Tuning a minibinder against a Nitrospirota antitoxin

The target is the antitoxin component of a toxin-antitoxin system from Nitrospirota.

Target sequence: MSTALTAENEEIKKKIIGTLGLKDSDMKPRERDKGMLTFDAVIRKGIPYAKVRLVKTALNLTDADLAEYLGISLRTLQRKRDSHEKLSIPEGDRLFRIARIFALAVSVLENEEMARKWLQRAQRGLGGRVPIQVIQTEAGAQQVEDLLEKIEFGVLV

Starting binder sequence: NEAVRELNKEIVRVLLAAKYEPGEHPNWQDQVLAILQRIAEHLSPEQLEIALDQGHDVLKDLVDDETLAAVKRAADAVGRAHFRRHGLTPHHHQ

Modelled complex:
């Protein structure tokens, strides 16, 4: 149960990999980490903007939305797009968090479109805040994860 | 109980579908009732009472008060029927 809604869960990991558009070449064999720490190595190597666009498409976001969620200006995002610059580690970490929370929501709701809508609409469980905006900080991401865990495991036996 | 957890998630999906696609799911209340009855088949009356209370708490975070009240009415009816089927008289389950 402790790994059911984590990046270590193979189905969730597969969804994160798919959402980020990662291939074997992106997760090179020379990375010292096992499968669980592969995402850390990807982030440290620098995530290319092409993967940012895949997340944008997966969640149906505008460039302005994505820039906000990555914690950069729209102009900075556009410059990285135009120059094919890789994301910094903090930017990559935030992109990974978006992909991870999306994978969790898809796993919990078992419906990708519903997960997309849930993440982008005000939630009473978050005091009327919107999950995709709340996860801009790790503290906020924990609140969203807790709500998803409540949905997944809230029925007792 | 994994079966109960999956059935509860199905209720959440039915309710969210009705919320996000208004007018496209006119039979959602019948669907929720049917799922609640299937949940009851997996639980003792006491376990069901706990599950319904926890489910109510989850749904409170997800749906408006009108929807929540409709589900609660269905859940209460299922709970009372479940106690009757097991020959019990609920004291605090109204």
């Amino acid at each position: 149960m402790s790994t059911a809604l984590t990046a270590e869960n193979e189905e969730i990991k597969k969804k994160i990999i798919g959402t980020l558009g990662l291939k074997d070449s992106d997760m090179k064999p020379r990375e010292r980490d096992k499968g669980m720490l592969t995402f850390d190595a990807v982030i440290r190597k620098g995530i290319p903007y092409a993967k940012v666009r895949l997340v944008k498409t997966a969640l149906n976001l505008t460039d302005a939305d994505l820039a906000e969620y990555l914690g950069i200006s729209l102009r900075t995002l556009q410059r990285k797009r135009d120059s094919h610059e890789k994301l910094s580690i903090p930017e990559g970490d935030r992109l990974f968090r978006i992909a991870r929370i999306f994978a969790l929501a898809v796993s919990v709701l078992e419906n990708e479109e519903m997960a997309r809508k849930w993440l982008q609409r005000a939630q009473r469980g978050l005091g009327g805040r919107v999950p995709i905006q709340v996860i801009q900080t790790e503290a906020g991401a924990q609140q969203v994860e807790d709500l998803l865990e409540k949905i997944e495991f809230g029925v007792l036996v | 109980n994994e079966a109960v957890r999956e059935l509860n998630k199905e209720i959440v999906r039915v309710l969210l579908a009705a919320k996000y696609e208004p007018g496209e799911h006119p039979n959602w209340q019948d669907q929720v009732l049917a799922i609640l009855q299937r949940i009851a088949e997996h639980l003792s009356p006491e376990q069901l009472e706990i599950a319904l209370d926890q489910g109510h708490d989850v749904l409170k975070d997800l749906v408006d008060d009108e929807t929540l009240a409709a589900v609660k009415r269905a859940a209460d009816a299922v709970g009372r029927a479940h106690f009757r089927r097991h020959g019990l008289t609920p004291h605090h389950h109204q």

All structures and binding changes here are computed predictions, not measurements.

Does the swap K9A in the binder weaken binding? Yes, predicted binding falls sharply. Lys9, in the binder's first helix, forms salt bridges with the target's Glu110 and Glu152 and a hydrogen bond to the backbone of its Val108. Alanine can do none of this, and the mutant cannot be placed reliably on the target, which suggests that the lysine is an anchor.

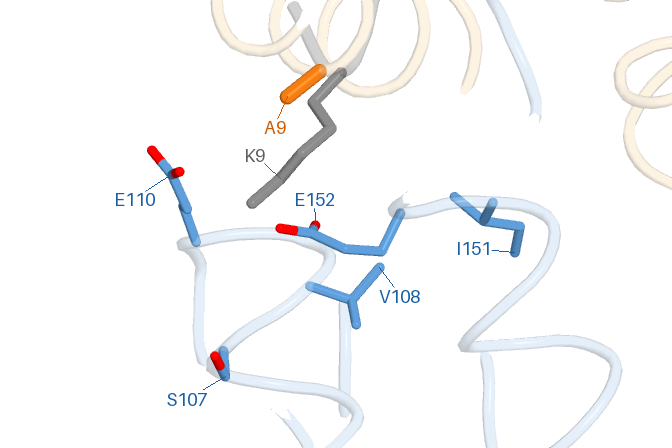
The K9A swap, with the old side chain in gray, the new one in orange, and target residues including Val108, Glu110 and Glu152 in blue. Each close-up shows one of several predicted models, with close polar atoms joined by dashes; a bond that most other predictions lack is treated as absent in the text.

Does E6K+E21D make the binder stick better? Yes, it improves predicted binding. Binder position 6, in the first helix, has no lasting target contact with either side chain. In the following loop, Glu21 sits near the target's similarly charged Glu113, whereas the shorter Asp21 forms a salt bridge with the target's Lys117. Trading repulsion for attraction is a plausible explanation, though neither swap is tested alone. Both are kept, and this mutant becomes the baseline for comparison.

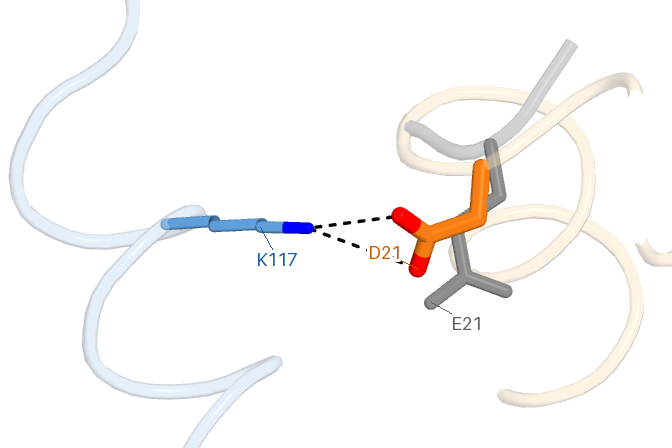
The E21D swap beside the target's Lys117.

Is it true that Y20F+V63A leaves binding unaffected? No, binding is expected to drop. The binder's Tyr20, in the first helix, rests against the target's Lys117, Trp118 and Arg121. Phenylalanine lacks the hydroxyl but keeps these partners, adding the target's Met114 and a backbone hydrogen bond to Arg121. Binder loop residue 63 bonds to the target's Arg124 through its backbone either way. Elsewhere, the binder's Arg13 and Val58 lose some packing, which may matter, but neither swap can be singled out.

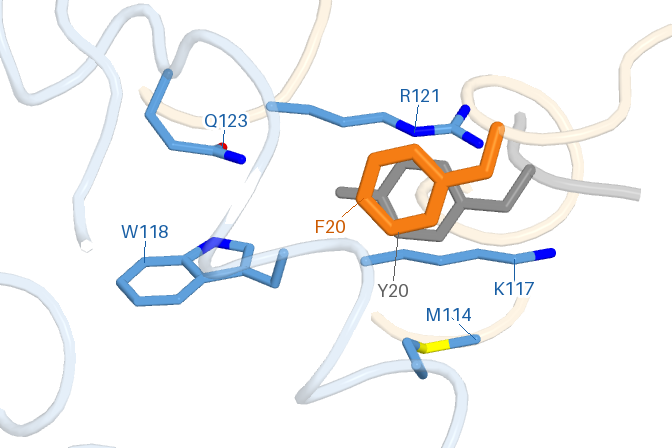
The Y20F swap among the target's Met114, Lys117, Trp118 and Arg121.

Does R13M+L43F weaken binding? Yes, modelled binding is far weaker. Arg13, in the binder's first helix, lies across the target's Leu109, Glu110 and Met114 and pairs its charge with Glu110. Neutral methionine retains only the Leu109 contact, and the binder's Val12 and Leu16 lose packing too. Binder loop position 43 has no regular target contact before or after, so losing the arginine is the likelier cause, although Phe43 may contribute.

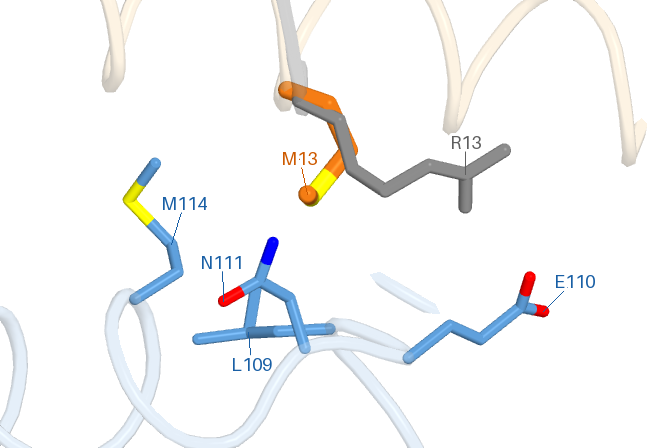
The R13M swap near the target's Leu109, Glu110 and Met114.

Does Y20V give the binder a better grip? No, it makes predicted binding much worse. Where the tyrosine ring spans the target's Lys117, Trp118 and Arg121, the short, branched valine reaches only Lys117. This patch seems to need a broad side chain that can lie against tryptophan and the long carbon stems of lysine and arginine.

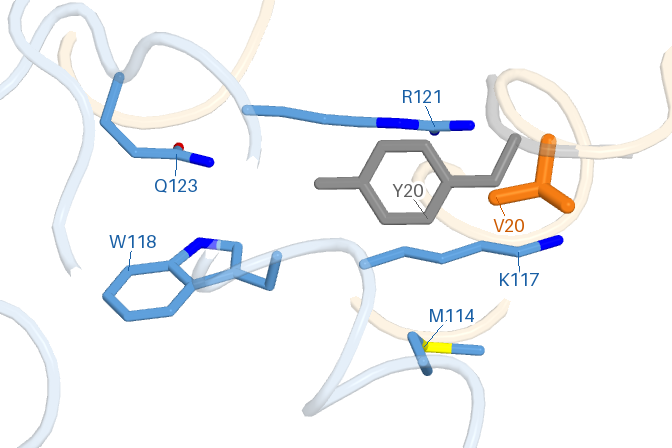
The Y20V swap facing the target's Lys117, Trp118 and Arg121.

Would L16K leave binding as it is? No, computed binding drops steeply. Leu16, in the binder's first helix, nestles against the target's Leu109 and Met114, while the lysine mutant has no dependable bound arrangement. Burying a charge against these nonpolar side chains is probably too costly.

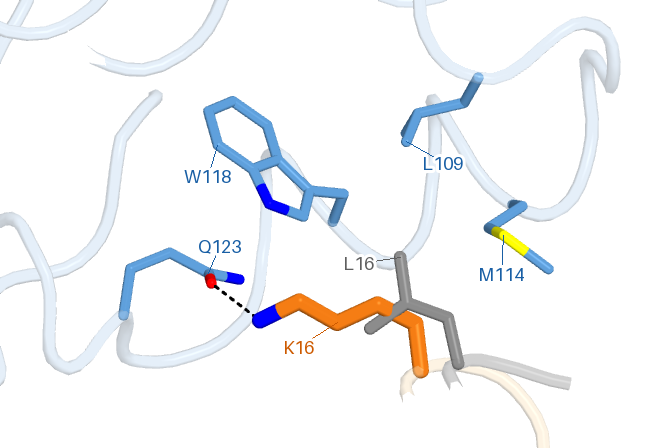
The L16K swap with the target's Leu109, Met114 and Trp118.

Does R5Y+V58Y weaken binding? Yes, by a wide margin in the prediction. In the binder's first helix, Arg5 leans on the target's Phe153, while Tyr5 meets its Val155 instead. In the third helix, Val58 touches the target's Lys150 and Ile151; Tyr58 keeps both, reaches Gly154 and hydrogen bonds to the Ile151 backbone. However, the binder's Asp57 loses its salt bridge to Lys150, and its Asp61 leaves the target's Leu147. Bulky rings may disturb the fit, but the two swaps' effects cannot be separated.

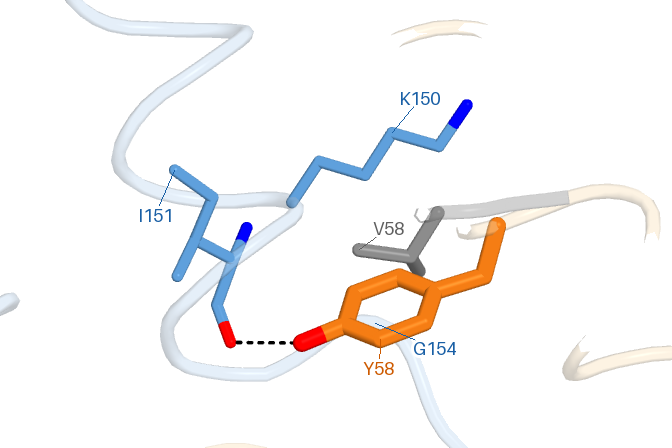
The V58Y swap beside the target's Lys150, Ile151 and Gly154.

Does V4Q+L16F help the binder hold the target? No, it makes modelled binding worse. In the binder's first helix, Val4 has no stable partner, and Gln4 only grazes the target's Val157. Phe16 keeps leucine's contacts with the target's Leu109 and Met114 and extends to Trp118 and Ile151. Meanwhile, the binder's Asp57, Val58 and Asp61 lose contacts, so gains on one helix may come at the expense of another.

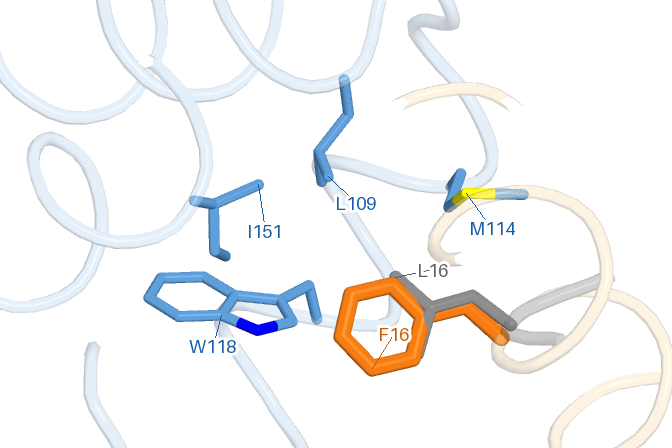
The L16F swap among the target's Leu109, Met114, Trp118 and Ile151.

Is it true that L16F+D61I leaves binding unaffected? Yes, predicted binding is essentially unchanged, and the baseline stays. The binder's Phe16 again adds the target's Trp118 and Ile151. In the third helix, Ile61 gives up aspartate's salt bridge to the target's Lys150 and its packing on Gly125, but still touches Leu147 and bonds to Gly125 backbone to backbone. Gains and losses may cancel. Since Phe16 appears only alongside other swaps, its own effect remains uncertain.

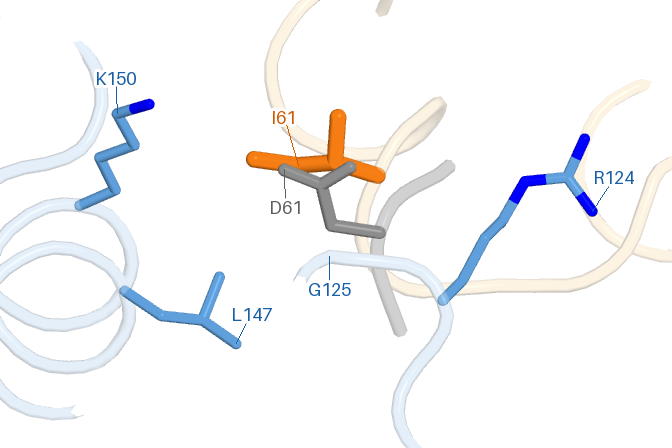
The D61I swap near the target's Gly125, Leu147 and Lys150.

Does R13K+Y20W weaken binding? Yes, it is predicted to. The binder's Lys13 preserves the salt bridge to the target's Glu110 and the contacts with Leu109 and Met114, but loses arginine's packing against Glu110. Its Trp20 covers tyrosine's partners plus Met114. Elsewhere, the binder's Leu16 and Val58 lose packing, and its Glu10 comes near the negative Glu110. Preserving charge and aromatic character is apparently not enough, though either swap could be responsible.

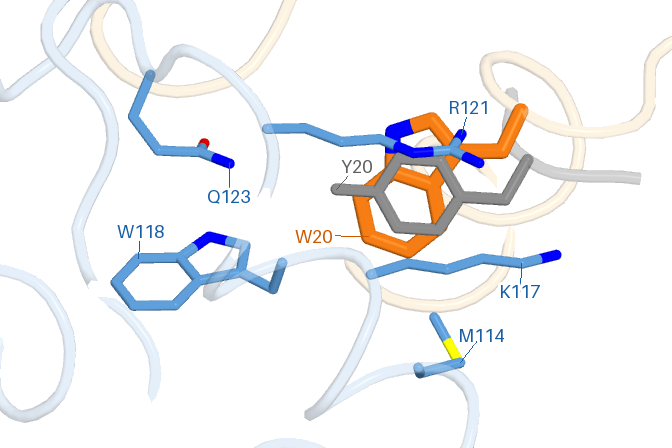
The Y20W swap with the target's Met114, Lys117, Trp118 and Arg121.

Does Q54H make the binder stick better? No, computed binding stays roughly where it is. Gln54, in the binder's third helix, only brushes the target's Val155, Leu156 and Val157, while histidine settles against Val155. This modest exchange seems to add little, and the swap is not kept.

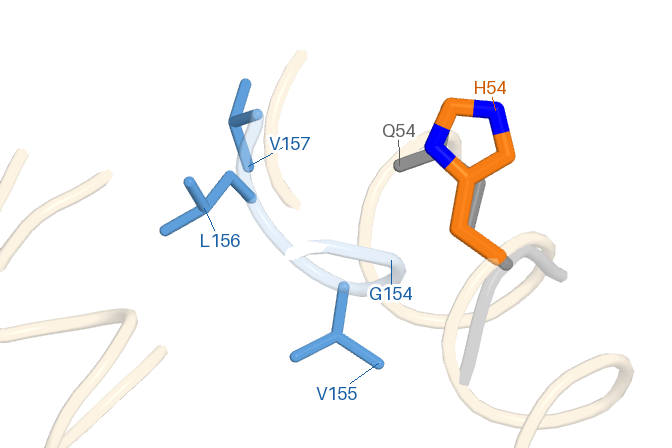
The Q54H swap beside the target's Val155, Leu156 and Val157.

Does N8H weaken binding? No, it strengthens predicted binding. In the baseline, Asn8 of the binder's first helix has no persistent target contact. Histidine lays its ring against the target's Val155, and the binder's Gln47 and Ile50, in the third helix, now meet the target's Val157. The larger, flat side chain may help seat the target's nonpolar tail against both helices. N8H joins E6K+E21D in the baseline.

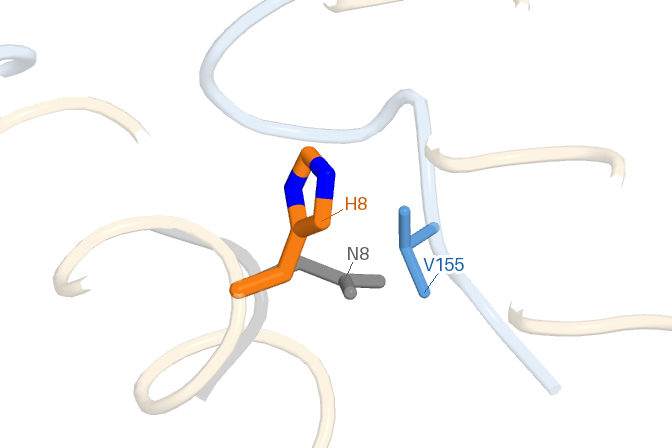
The N8H swap next to the target's Val155.

Would D61E leave binding unaffected? Yes, essentially so in the prediction, and the baseline keeps Asp61. The longer glutamate preserves the backbone hydrogen bond with the target's Gly125, the contact with Leu147 and the salt bridge with Lys150, which it now also lies against. The binder's Asp57 loses its own bridge to that lysine, suggesting that this pairing is dispensable here.

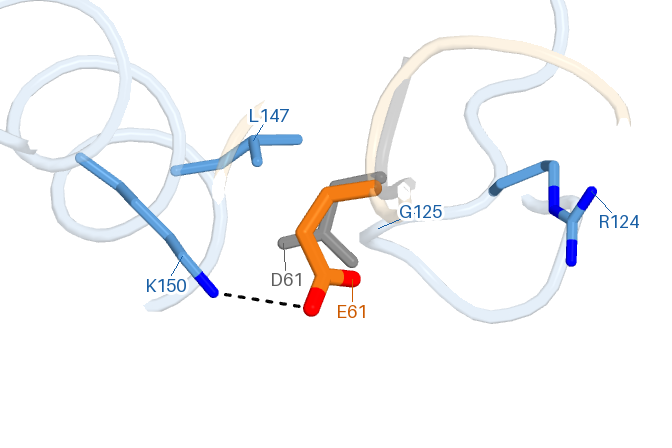
The D61E swap among the target's Gly125, Leu147 and Lys150.

Does V63I weaken binding? No, modelled binding looks unaffected. This binder loop position bonds to the target's Arg124 through its backbone, which isoleucine supplies just as valine does. The binder's Lys60 gains a backbone hydrogen bond to the same arginine without evident benefit, and the swap is left behind.

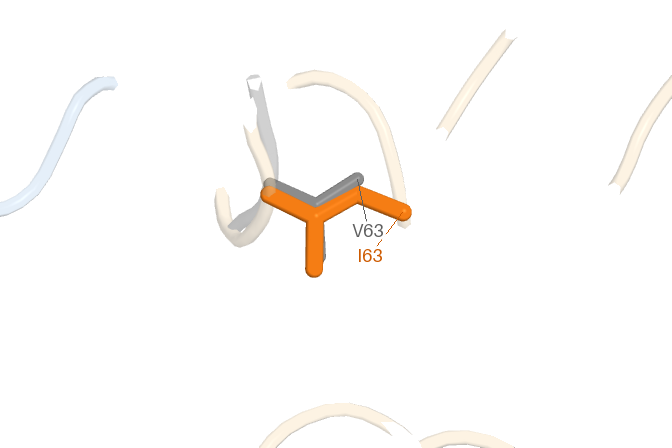
The V63I swap, with no target residue near enough to be drawn.

Does L16M+K60I tighten the binder's hold? No, binding is expected to stay about level, so the baseline stands. The binder's Met16 remains nonpolar and touches the target's Met114, but loses Leu109. In the third helix, Lys60 only skims the target's Arg124, while Ile60 hydrogen bonds to it through the backbone. The two swaps may each matter little, or they may offset one another.

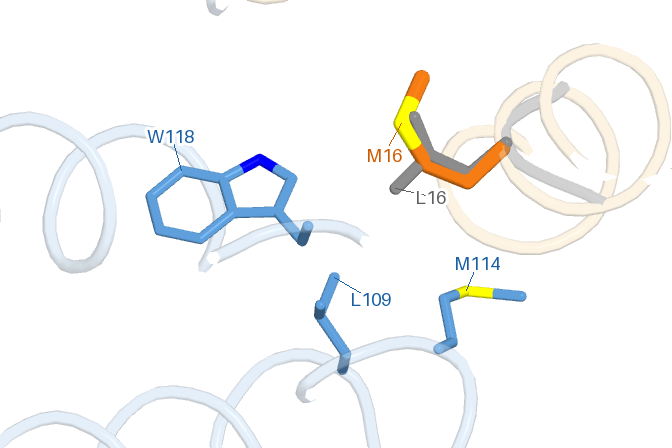
The L16M swap near the target's Leu109, Met114 and Trp118.

The best design overall carries E6K+N8H+E21D. Its interface is modelled with confidence, and it is predicted to bind far better than the starting binder.

Final binder sequence: NEAVRKLHKEIVRVLLAAKYDPGEHPNWQDQVLAILQRIAEHLSPEQLEIALDQGHDVLKDLVDDETLAAVKRAADAVGRAHFRRHGLTPHHHQ

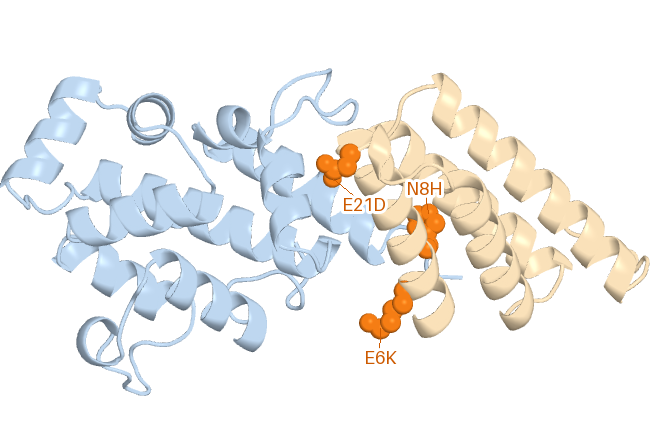
The whole final complex, with the target in pale blue, the binder in pale orange and the side chains changed by E6K+N8H+E21D as orange spheres.

The predictions favor a binder whose first helix carries much of the interface. They favor positive Lys9 between the target's Glu110 and Glu152, long and positive Arg13 across its Leu109, Glu110 and Met114, nonpolar Leu16 on its Leu109 and Met114, and aromatic Tyr20 against its Lys117, Trp118 and Arg121. Histidine at binder position 8 helps beside the target's tail, and acidic Asp21, tested only together with Lys6, appears to suit the target's Lys117.

On the binder's third helix and the loop after it, compact, nonpolar Val58 fits against the target's Lys150 and Ile151, while positions 61 and 63 supply backbone hydrogen bonds and, like positions 54 and 60, accept some variation. The predictions argue most clearly against trimming the binder's Lys9, putting a charge at position 16 or shrinking Tyr20. With less certainty, because the swaps come in pairs, they also disfavor replacing Arg13, changing the ring at position 20 or putting bulky rings at positions 5 and 58.